# Fitting a nanobody to excinuclease ABC subunit C

A site that mixes oily and charged side chains poses two problems at once: a binder must cover the nonpolar surface closely, yet leave each polar group with either water or a partner. The target here, excinuclease ABC subunit C from Sphingomonadales, offers such a site, with leucines, valines and a tryptophan alongside arginine and glutamate.

The target sequence, possibly a single domain of the protein: MRGGWTYIMTNKPRGVLYVGVTSSLHARVDQHRRGVGSDFCRQYNLRRLVLVERHDHITEAIAREKAIKAWKREWKIRLIEEANPEWRDLFDLTV

The starting nanobody (VHH): DVQLQASGGGSVQAGGSLRLSCVASQNINSFLFTGWYRQVPGSQRERVALILSGAAFYAGSVEGRFTISRDNAKNSIYLQMNNLKPEDSAVYYCRAGKSGDYWGQGTQVTVSS

The two are predicted to dock like this:
Amino acid sequence: MRGGWTYIMTNKPRGVLYVGVTSSLHARVDQHRRGVGSDFCRQYNLRRLVLVERHDHITEAIAREKAIKAWKREWKIRLIEEANPEWRDLFDLTV
Amino acid sequence: DVQLQASGGGSVQAGGSLRLSCVASQNINSFLFTGWYRQVPGSQRERVALILSGAAFYAGSVEGRFTISRDNAKNSIYLQMNNLKPEDSAVYYCRAGKSGDYWGQGTQVTVSS
């Protein structure tokens, strides 16, 4: 069964937010961190992975990503801070 | 403060199985991540398995042989270790964190050939 990840990148606590979706979390976030992922992540130097959500099906992760993208900024920040109040970079935990 | 108590270690022949348990003094639902690490004397602790946001991540050397799980009602984290090898011998530590990091006292696993 192919799962998916909805995730949020940032440059600093309460900084610029990028909401993404992928089937291969570590590889995709590594691309963003190296500046070869999205143009948006490269432009704002978004290297910190601050939220991850696992879904059993990629279609669920896509739906969640679309929903979060449409949220007010304050709602995205609250989602992050409830799980990760210090905005820890989660990248090394995904290995 | 959070207390983590690890148990379930012991001696086993290669090919055998063990199940490690880690009981938390507080609700494990509140942690960002929970997991198991191991350390051989003279080396740094290495990640064995981790649950982050409901998904498990494994070291390559144990993938397919070890399974991490949680029982939220019992505030417990488990590591099922199958097909054990002498290279798996170590002190195993449970870990939980959100803002801070908390570690159990460790439990010794010894696998003889």
């Amino acid at each position: 069964m192919r799962g998916g990840w909805t995730y949020i990148m940032t440059n600093k606590p309460r900084g610029v937010l990028y909401v993404g979706v992928t089937s291969s979390l570590h590889a995709r976030v590594d691309q963003h961190r190296r500046g070869v992922g999205s143009d948006f992540c490269r432009q704002y130097n978004l290297r910190r992975l601050v939220l991850v959500e696992r879904h059993d099906h990629i279609t669920e992760a896509i739906a969640r990503e679309k929903a979060i993208k449409a949220w007010k900024r304050e709602w995205k920040i609250r989602l992050i801070e409830e799980a990760n109040p210090e905005w820890r970079d989660l990248f090394d935990l995904t290995v | 403060d959070v207390q983590l108590q690890a148990s379930g270690g012991g001696s086993v022949q290669a090919g055998g199985s063990l199940r490690l348990s880690c009981v938390a003094s507080q609700n494990i639902n509140s942690f960002l991540f929970t997991g198991w690490y191991r350390q051989v004397p003279g080396s740094q602790r290495e990640r064995v398995a981790l649950i982050l946001s409901g998904a498990a991540f494994y070291a390559g050397s144990v993938e397919g042989r070890f399974t991490i799980s949680r029982d939220n009602a019992k505030n417990s984290i488990y590591l099922q270790m199958n097909n054990l090898k002498p290279e798996d011998s170590a002190v195993y530590y449970c870990r939980a964190g959100k803002s801070g990091d908390y570690w159990g006292q460790g439990t010794q696993v010894t696998v003889s050939s």

Every structure and every verdict on binding below comes from computation, not measurement. Residues are numbered sequentially along each chain, without an antibody scheme. Each round makes swaps in the baseline, the best nanobody so far, and only a predicted improvement is carried forward.

## Round 1: S53N/A55V/K98R

If S53N/A55V/K98R is made, binding is likely to be far poorer. In the baseline's CDR2, S53 hydrogen-bonds to the backbone of target V52, and A55 rests against target W5 and R54. K98, in CDR3, reaches target E82, A83, P85 and R88. The variant cannot be placed reliably, so the cause remains open.

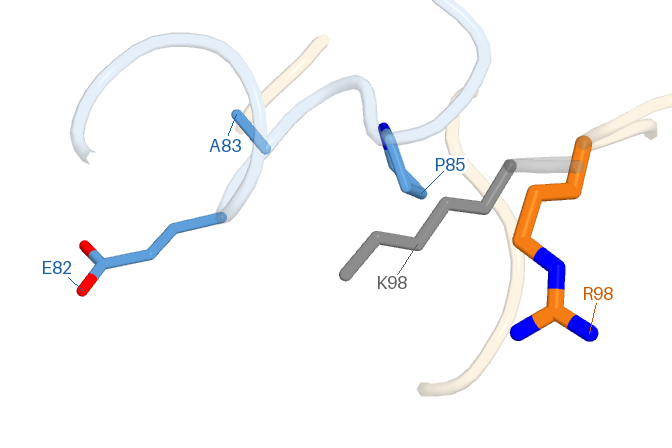
K98R, with the old side chain in gray, the new one in orange, and target E82, A83 and P85 in blue. Here and below, any dashes link polar atoms that lie close in one sampled model; the text goes by what most predictions agree on, which may be fewer bonds.

## Round 2: L50I/L52F/S53G

L50I/L52F/S53G is predicted to weaken binding greatly. These CDR2 positions cover target L93 and V52, and no dependable complex emerges once they change. Altered branching, a bulky ring or a looser backbone could each spoil the fit.

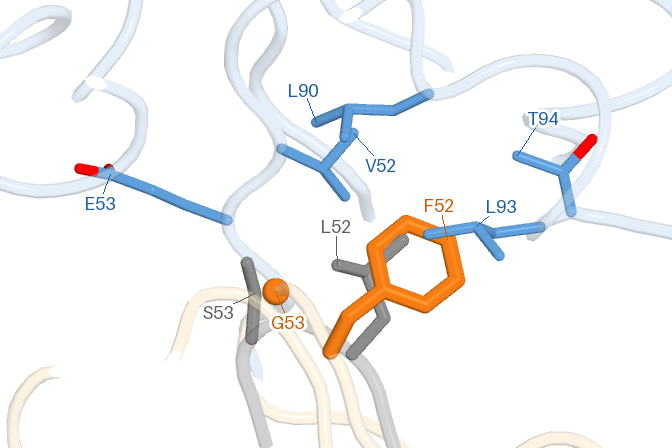
L52F and S53G near target V52, L90 and L93.

## Round 3: T34M/A56I/K98R

If T34M/A56I/K98R is tested, it should come out behind the baseline. Binder positions 34 and 56 make no lasting contact before or after. R98 keeps target P85 and R88 but loses lysine's contacts with target E82 and A83. Binder L52 gains target L93 while S53 lets go of target V52, suggesting a shift in CDR2.

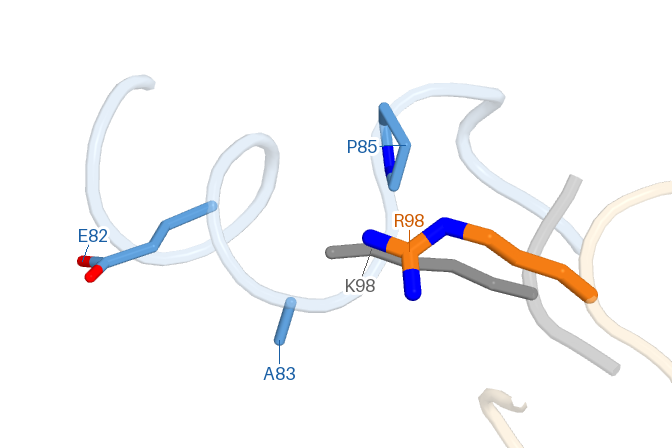
K98R beside target E82, A83 and P85.

## Round 4: Y58R/K98Y/D101A

With Y58R/K98Y/D101A, binding is expected to be much poorer. Binder Y58 only grazes target V95, but K98 makes hydrogen bonds and D101 forms a salt bridge with target R88. Alanine cannot keep that bridge, a plausible cost, although the variant's placement is too uncertain to assign blame.

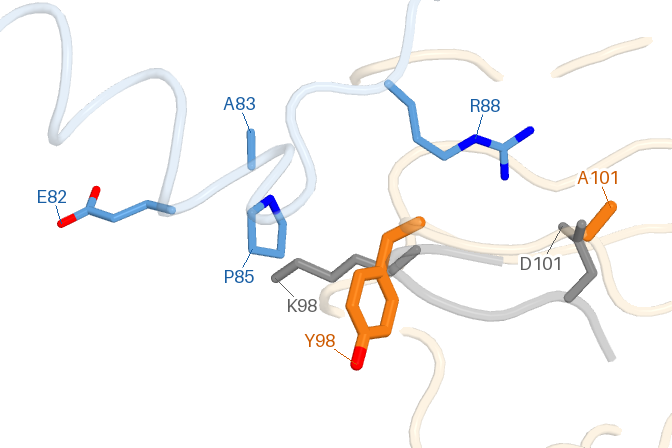
K98Y and D101A with target E82, P85 and R88.

## Round 5: S53I

S53I strengthens predicted binding. Serine's hydrogen bond to target V52 disappears, and isoleucine instead nestles against target L51, V52 and A83. Neighboring binder L52 gains target L90 and L93, though a few contacts elsewhere lapse. Burying nonpolar surface appears to be worth more here than the hydrogen bond. S53I enters the baseline.

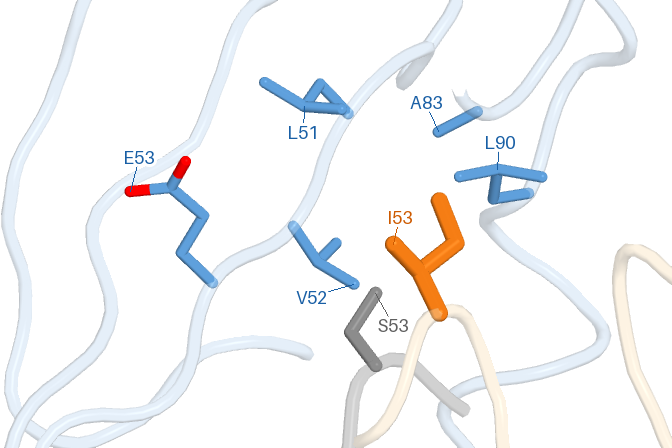
S53I among target L51, V52, A83 and L90.

## Round 6: L32Q

If tested, L32Q should fall far behind the baseline. This CDR1 leucine lies against target N84, R88 and L90, whereas the glutamine variant finds no convincing position. The two side chains are similar in size, so the likely problem is an amide that must shed water without finding partners.

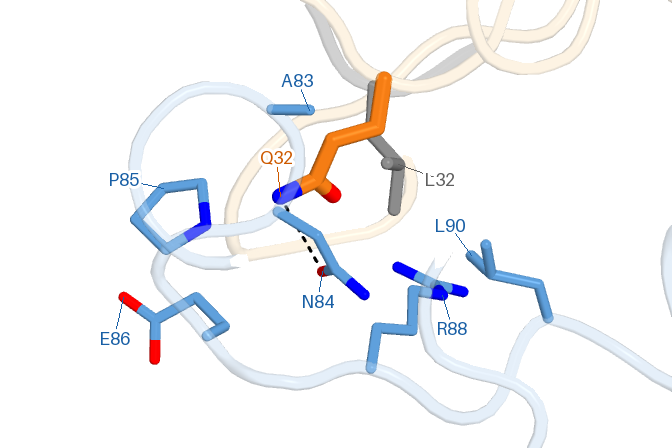
L32Q facing target N84, R88 and L90.

## Round 7: S99R

If S99R is made, binding is likely to be comparable. Either side chain leans on target E86 from CDR3, and arginine forms no salt bridge with it. Framework R47 merely trades a backbone hydrogen bond from target V95 to target D92. The baseline keeps S99.

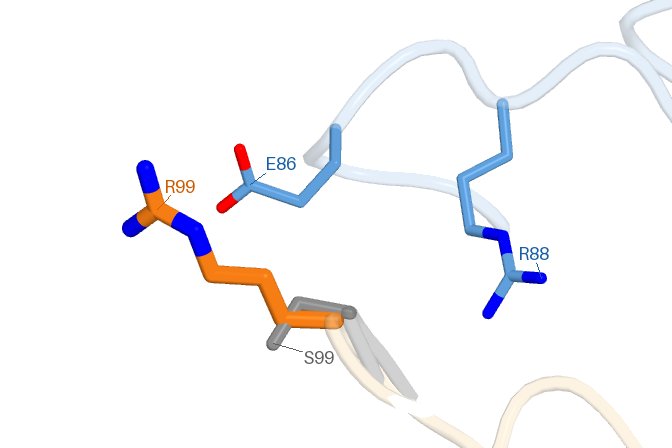
S99R next to target E86 and R88.

## Round 8: L32I/I53L/F57M

L32I/I53L/F57M strengthens binding in the model. Binder L53 retains isoleucine's partners and adds target L90, while I32 withdraws to target R88 alone. In CDR2, M57 holds target W5 and T94 but gives up target L25. Binder F33 and G100 also pick up target R88. The nonpolar face may now fit better as a whole, but no single swap can take the credit. All three are kept.

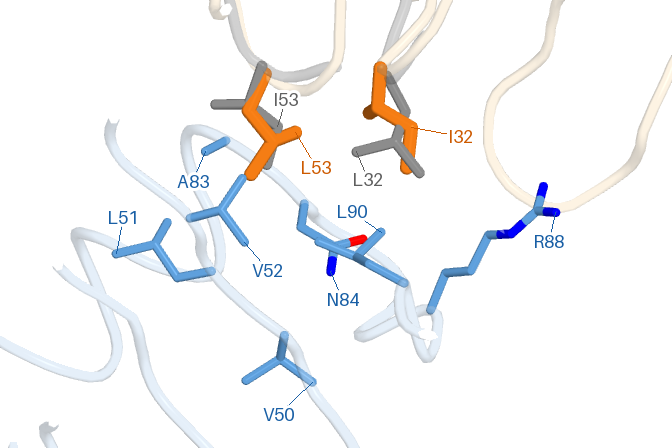
I53L and L32I with target L51, V52, A83, R88 and L90.

## Round 9: F33Y/L50Y/L52F

F33Y/L50Y/L52F should finish far behind the baseline. All three original residues, F33 from CDR1 and the leucines from CDR2, converge on target L93. The variant has no trustworthy bound arrangement, perhaps because larger side chains and added hydroxyls crowd this cluster.

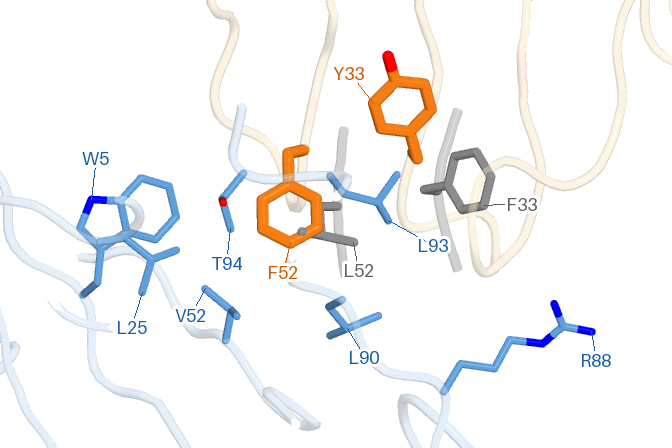
L52F and F33Y around target V52, R88, L90 and L93.

## Round 10: L52K/L53Y/S99N

If L52K/L53Y/S99N is made, binding is likely to be much poorer. The two binder leucines cover the patch around target V52 and L90, and S99 now hydrogen-bonds to target E86. No reliable complex results. A charge and a bulky phenol on that oily patch are reasonable suspects.

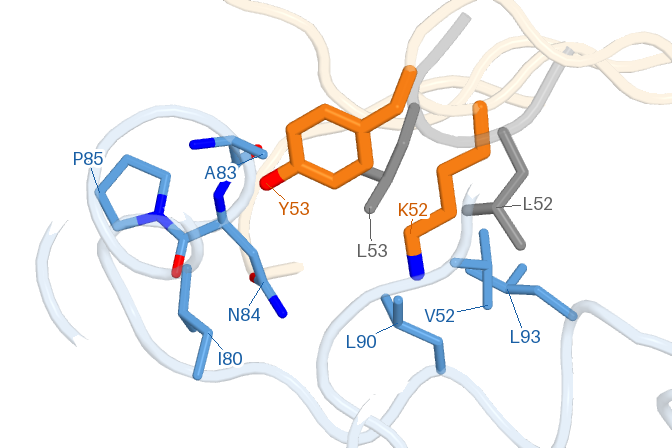
L53Y and L52K, laid onto the baseline's pose, near target V52, A83, L90 and L93.

## Round 11: L50Y/K98N/G100T

L50Y/K98N/G100T sharply weakens predicted binding. Binder L50 touches target L93, while K98 and G100 bond to target R88 through their backbones. The variant's position is unresolved. L50Y also appears in round 9, which casts suspicion on it without isolating it.

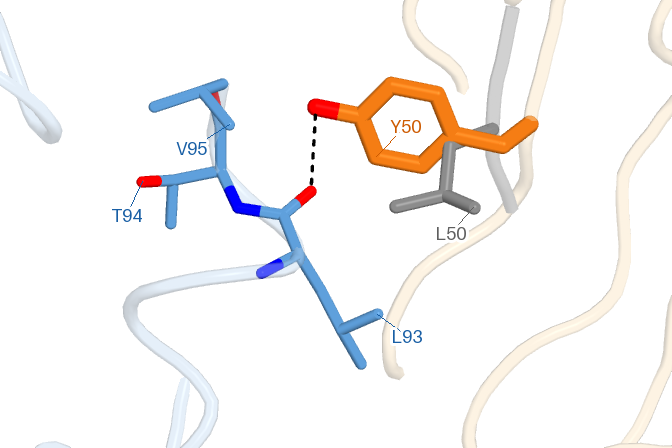
L50Y beside target L93, T94 and V95.

## Round 12: F33W/A55S/S99T

If F33W/A55S/S99T is tested, it should trail the baseline by a wide margin. W33 keeps target R88 and L93, and S55 even adds a hydrogen bond to the backbone of target R54. However, T99 loses the bond to target E86, and binder G100 and D101 lose their hydrogen bond and salt bridge to target R88. Disturbing CDR3 seems to outweigh the local gain.

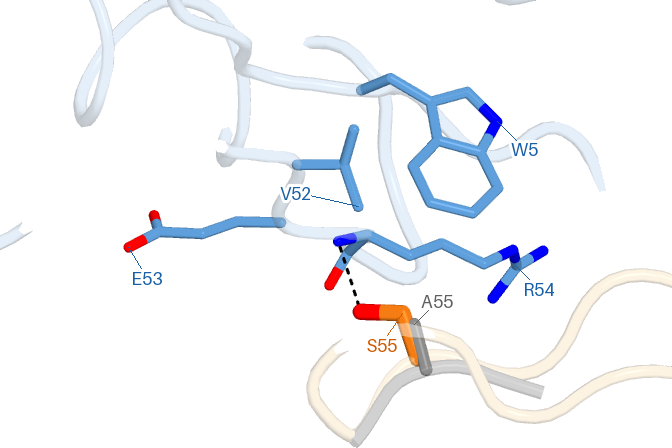
A55S with target W5, V52 and R54.

## Round 13: I32L/R95Y/K98Q

With I32L/R95Y/K98Q, binding is expected to be far poorer. All three baseline residues sit by target R88, and R95, in CDR3, also pairs with target D92. The variant yields no credible placement. Leucine at 32 serves in earlier baselines, so the CDR3 swaps are the likelier cause.

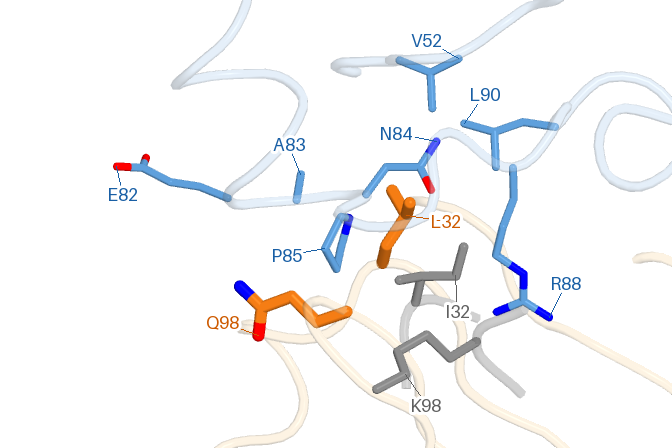
I32L and K98Q near target N84, P85, R88 and L90.

## Round 14: K98R

K98R leaves predicted binding essentially unchanged. Arginine preserves the backbone hydrogen bond to target R88, touches target P85 and forms a salt bridge with target E86. Surface ion pairs often gain little because water already solvates both charges well, which may apply here. The swap is set aside.

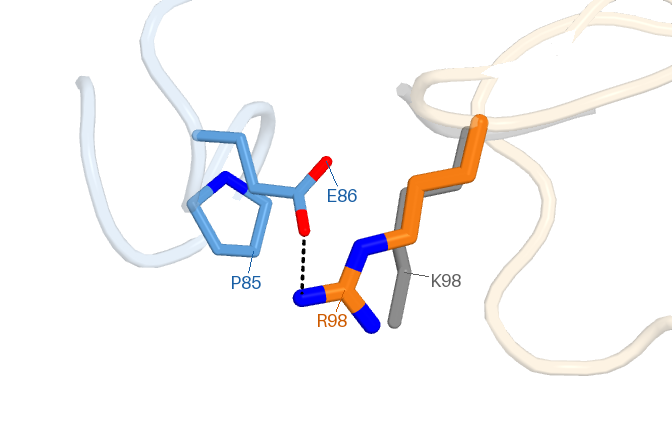
K98R alongside target P85 and E86.

## Round 15: S99A

If tested, S99A should come out level with the baseline. The hydrogen bond to target E86 goes, but the backbone bond to target R88 stays, suggesting that the hydroxyl is dispensable. The baseline is unchanged.

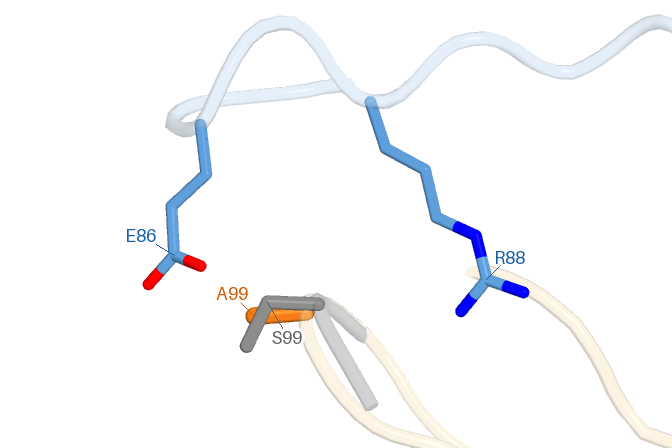
S99A beside target E86 and R88.

## Round 16: G54R/K98R/S99K

If G54R/K98R/S99K is made, binding is likely to be better. Binder position 54, in CDR2, has no stable contact either way. R98 bridges to target E86, K99 retains only its backbone bond to target R88, and binder G100 loses its own. Since K98R alone is neutral, the gain presumably needs at least one companion swap, but the contacts do not explain it. All three join the baseline.

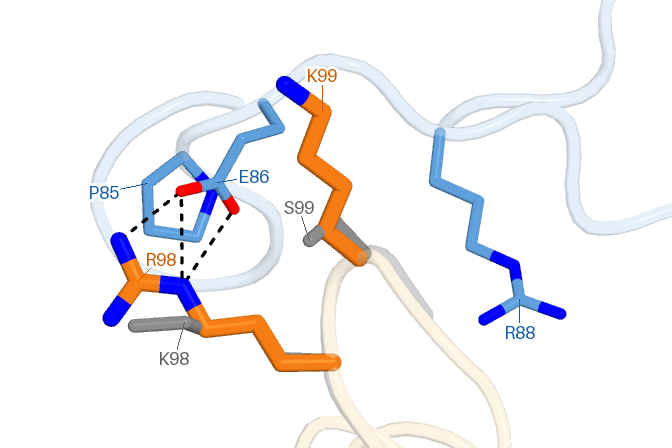
K98R and S99K with target P85, E86 and R88.

## Round 17: A56I/K99A/G100T

A56I/K99A/G100T leaves computed binding about the same. Binder I56 just brushes target R54, and T100, like glycine, only skims target R88. A99 keeps the backbone bond to that arginine, again suggesting that this side chain matters little. None is adopted.

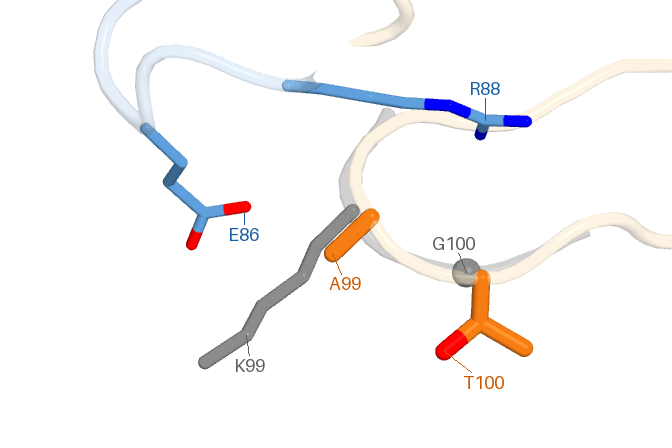
K99A and G100T near target E86 and R88.

## Round 18: R95V

If R95V is tested, it should land far behind the baseline. Binder R95 lies close to target R88, so removing it might seem to relieve repulsion. Yet valine makes no lasting contact, binder F33 loses target R88, and binder R98 loses its salt bridge with target E86. Arginine probably helps position its neighbors, and it stays.

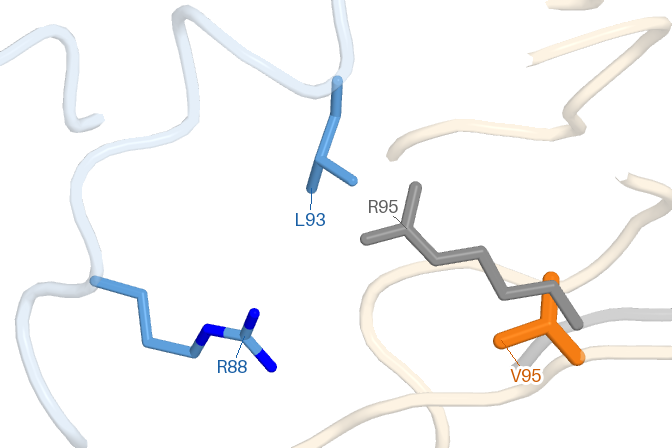
R95V with target R88 and L93.

## The combined swaps: L32I/S53L/G54R/F57M/K98R/S99K

The best design is that of round 16, which has a confidently modelled interface and is predicted to bind far better than the start.

Its sequence: DVQLQASGGGSVQAGGSLRLSCVASQNINSFIFTGWYRQVPGSQRERVALILLRAAMYAGSVEGRFTISRDNAKNSIYLQMNNLKPEDSAVYYCRAGRKGDYWGQGTQVTVSS

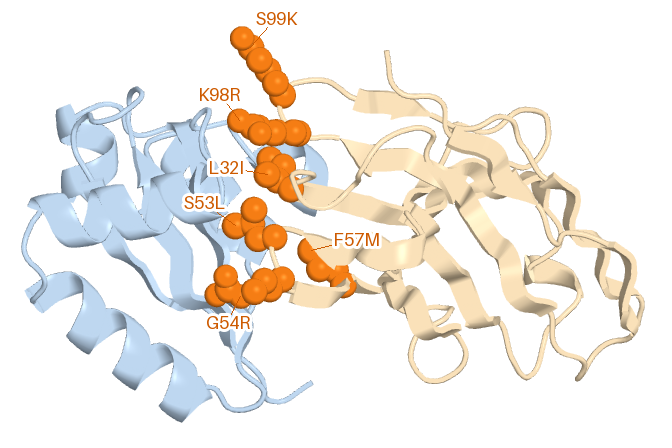
The whole final complex, with the target in pale blue, the binder in pale orange and the side chains that differ from the start as orange spheres.

## What this target wants from a binder

The predictions favor a closely fitted nonpolar center. Binder F33, L50 and L52 surround target L93, while leucine or isoleucine at 53 covers target L51, V52 and A83. Position 32 also suits either of those side chains. At the edge, binder A55 and M57 meet target W5, and framework R47, never varied, hydrogen-bonds to the backbone of target L93 through V95.

In CDR3, the predictions favor preserving the network around target R88: a salt bridge from D101, backbone bonds from 98 and 99, and arginine at 95 despite its like charge. The side chain at 99 is permissive. Binder R98, which pairs with target E86, is favored together with binder R54 and K99, but offers no clear gain alone.

The clearest swaps to avoid are L32Q and R95V, each strongly disfavored by itself. Larger aromatics at binder positions 33, 50, 52 or 53, a charge at 52 and the loss of D101 also accompany large predicted losses, although that evidence comes only from combined swaps.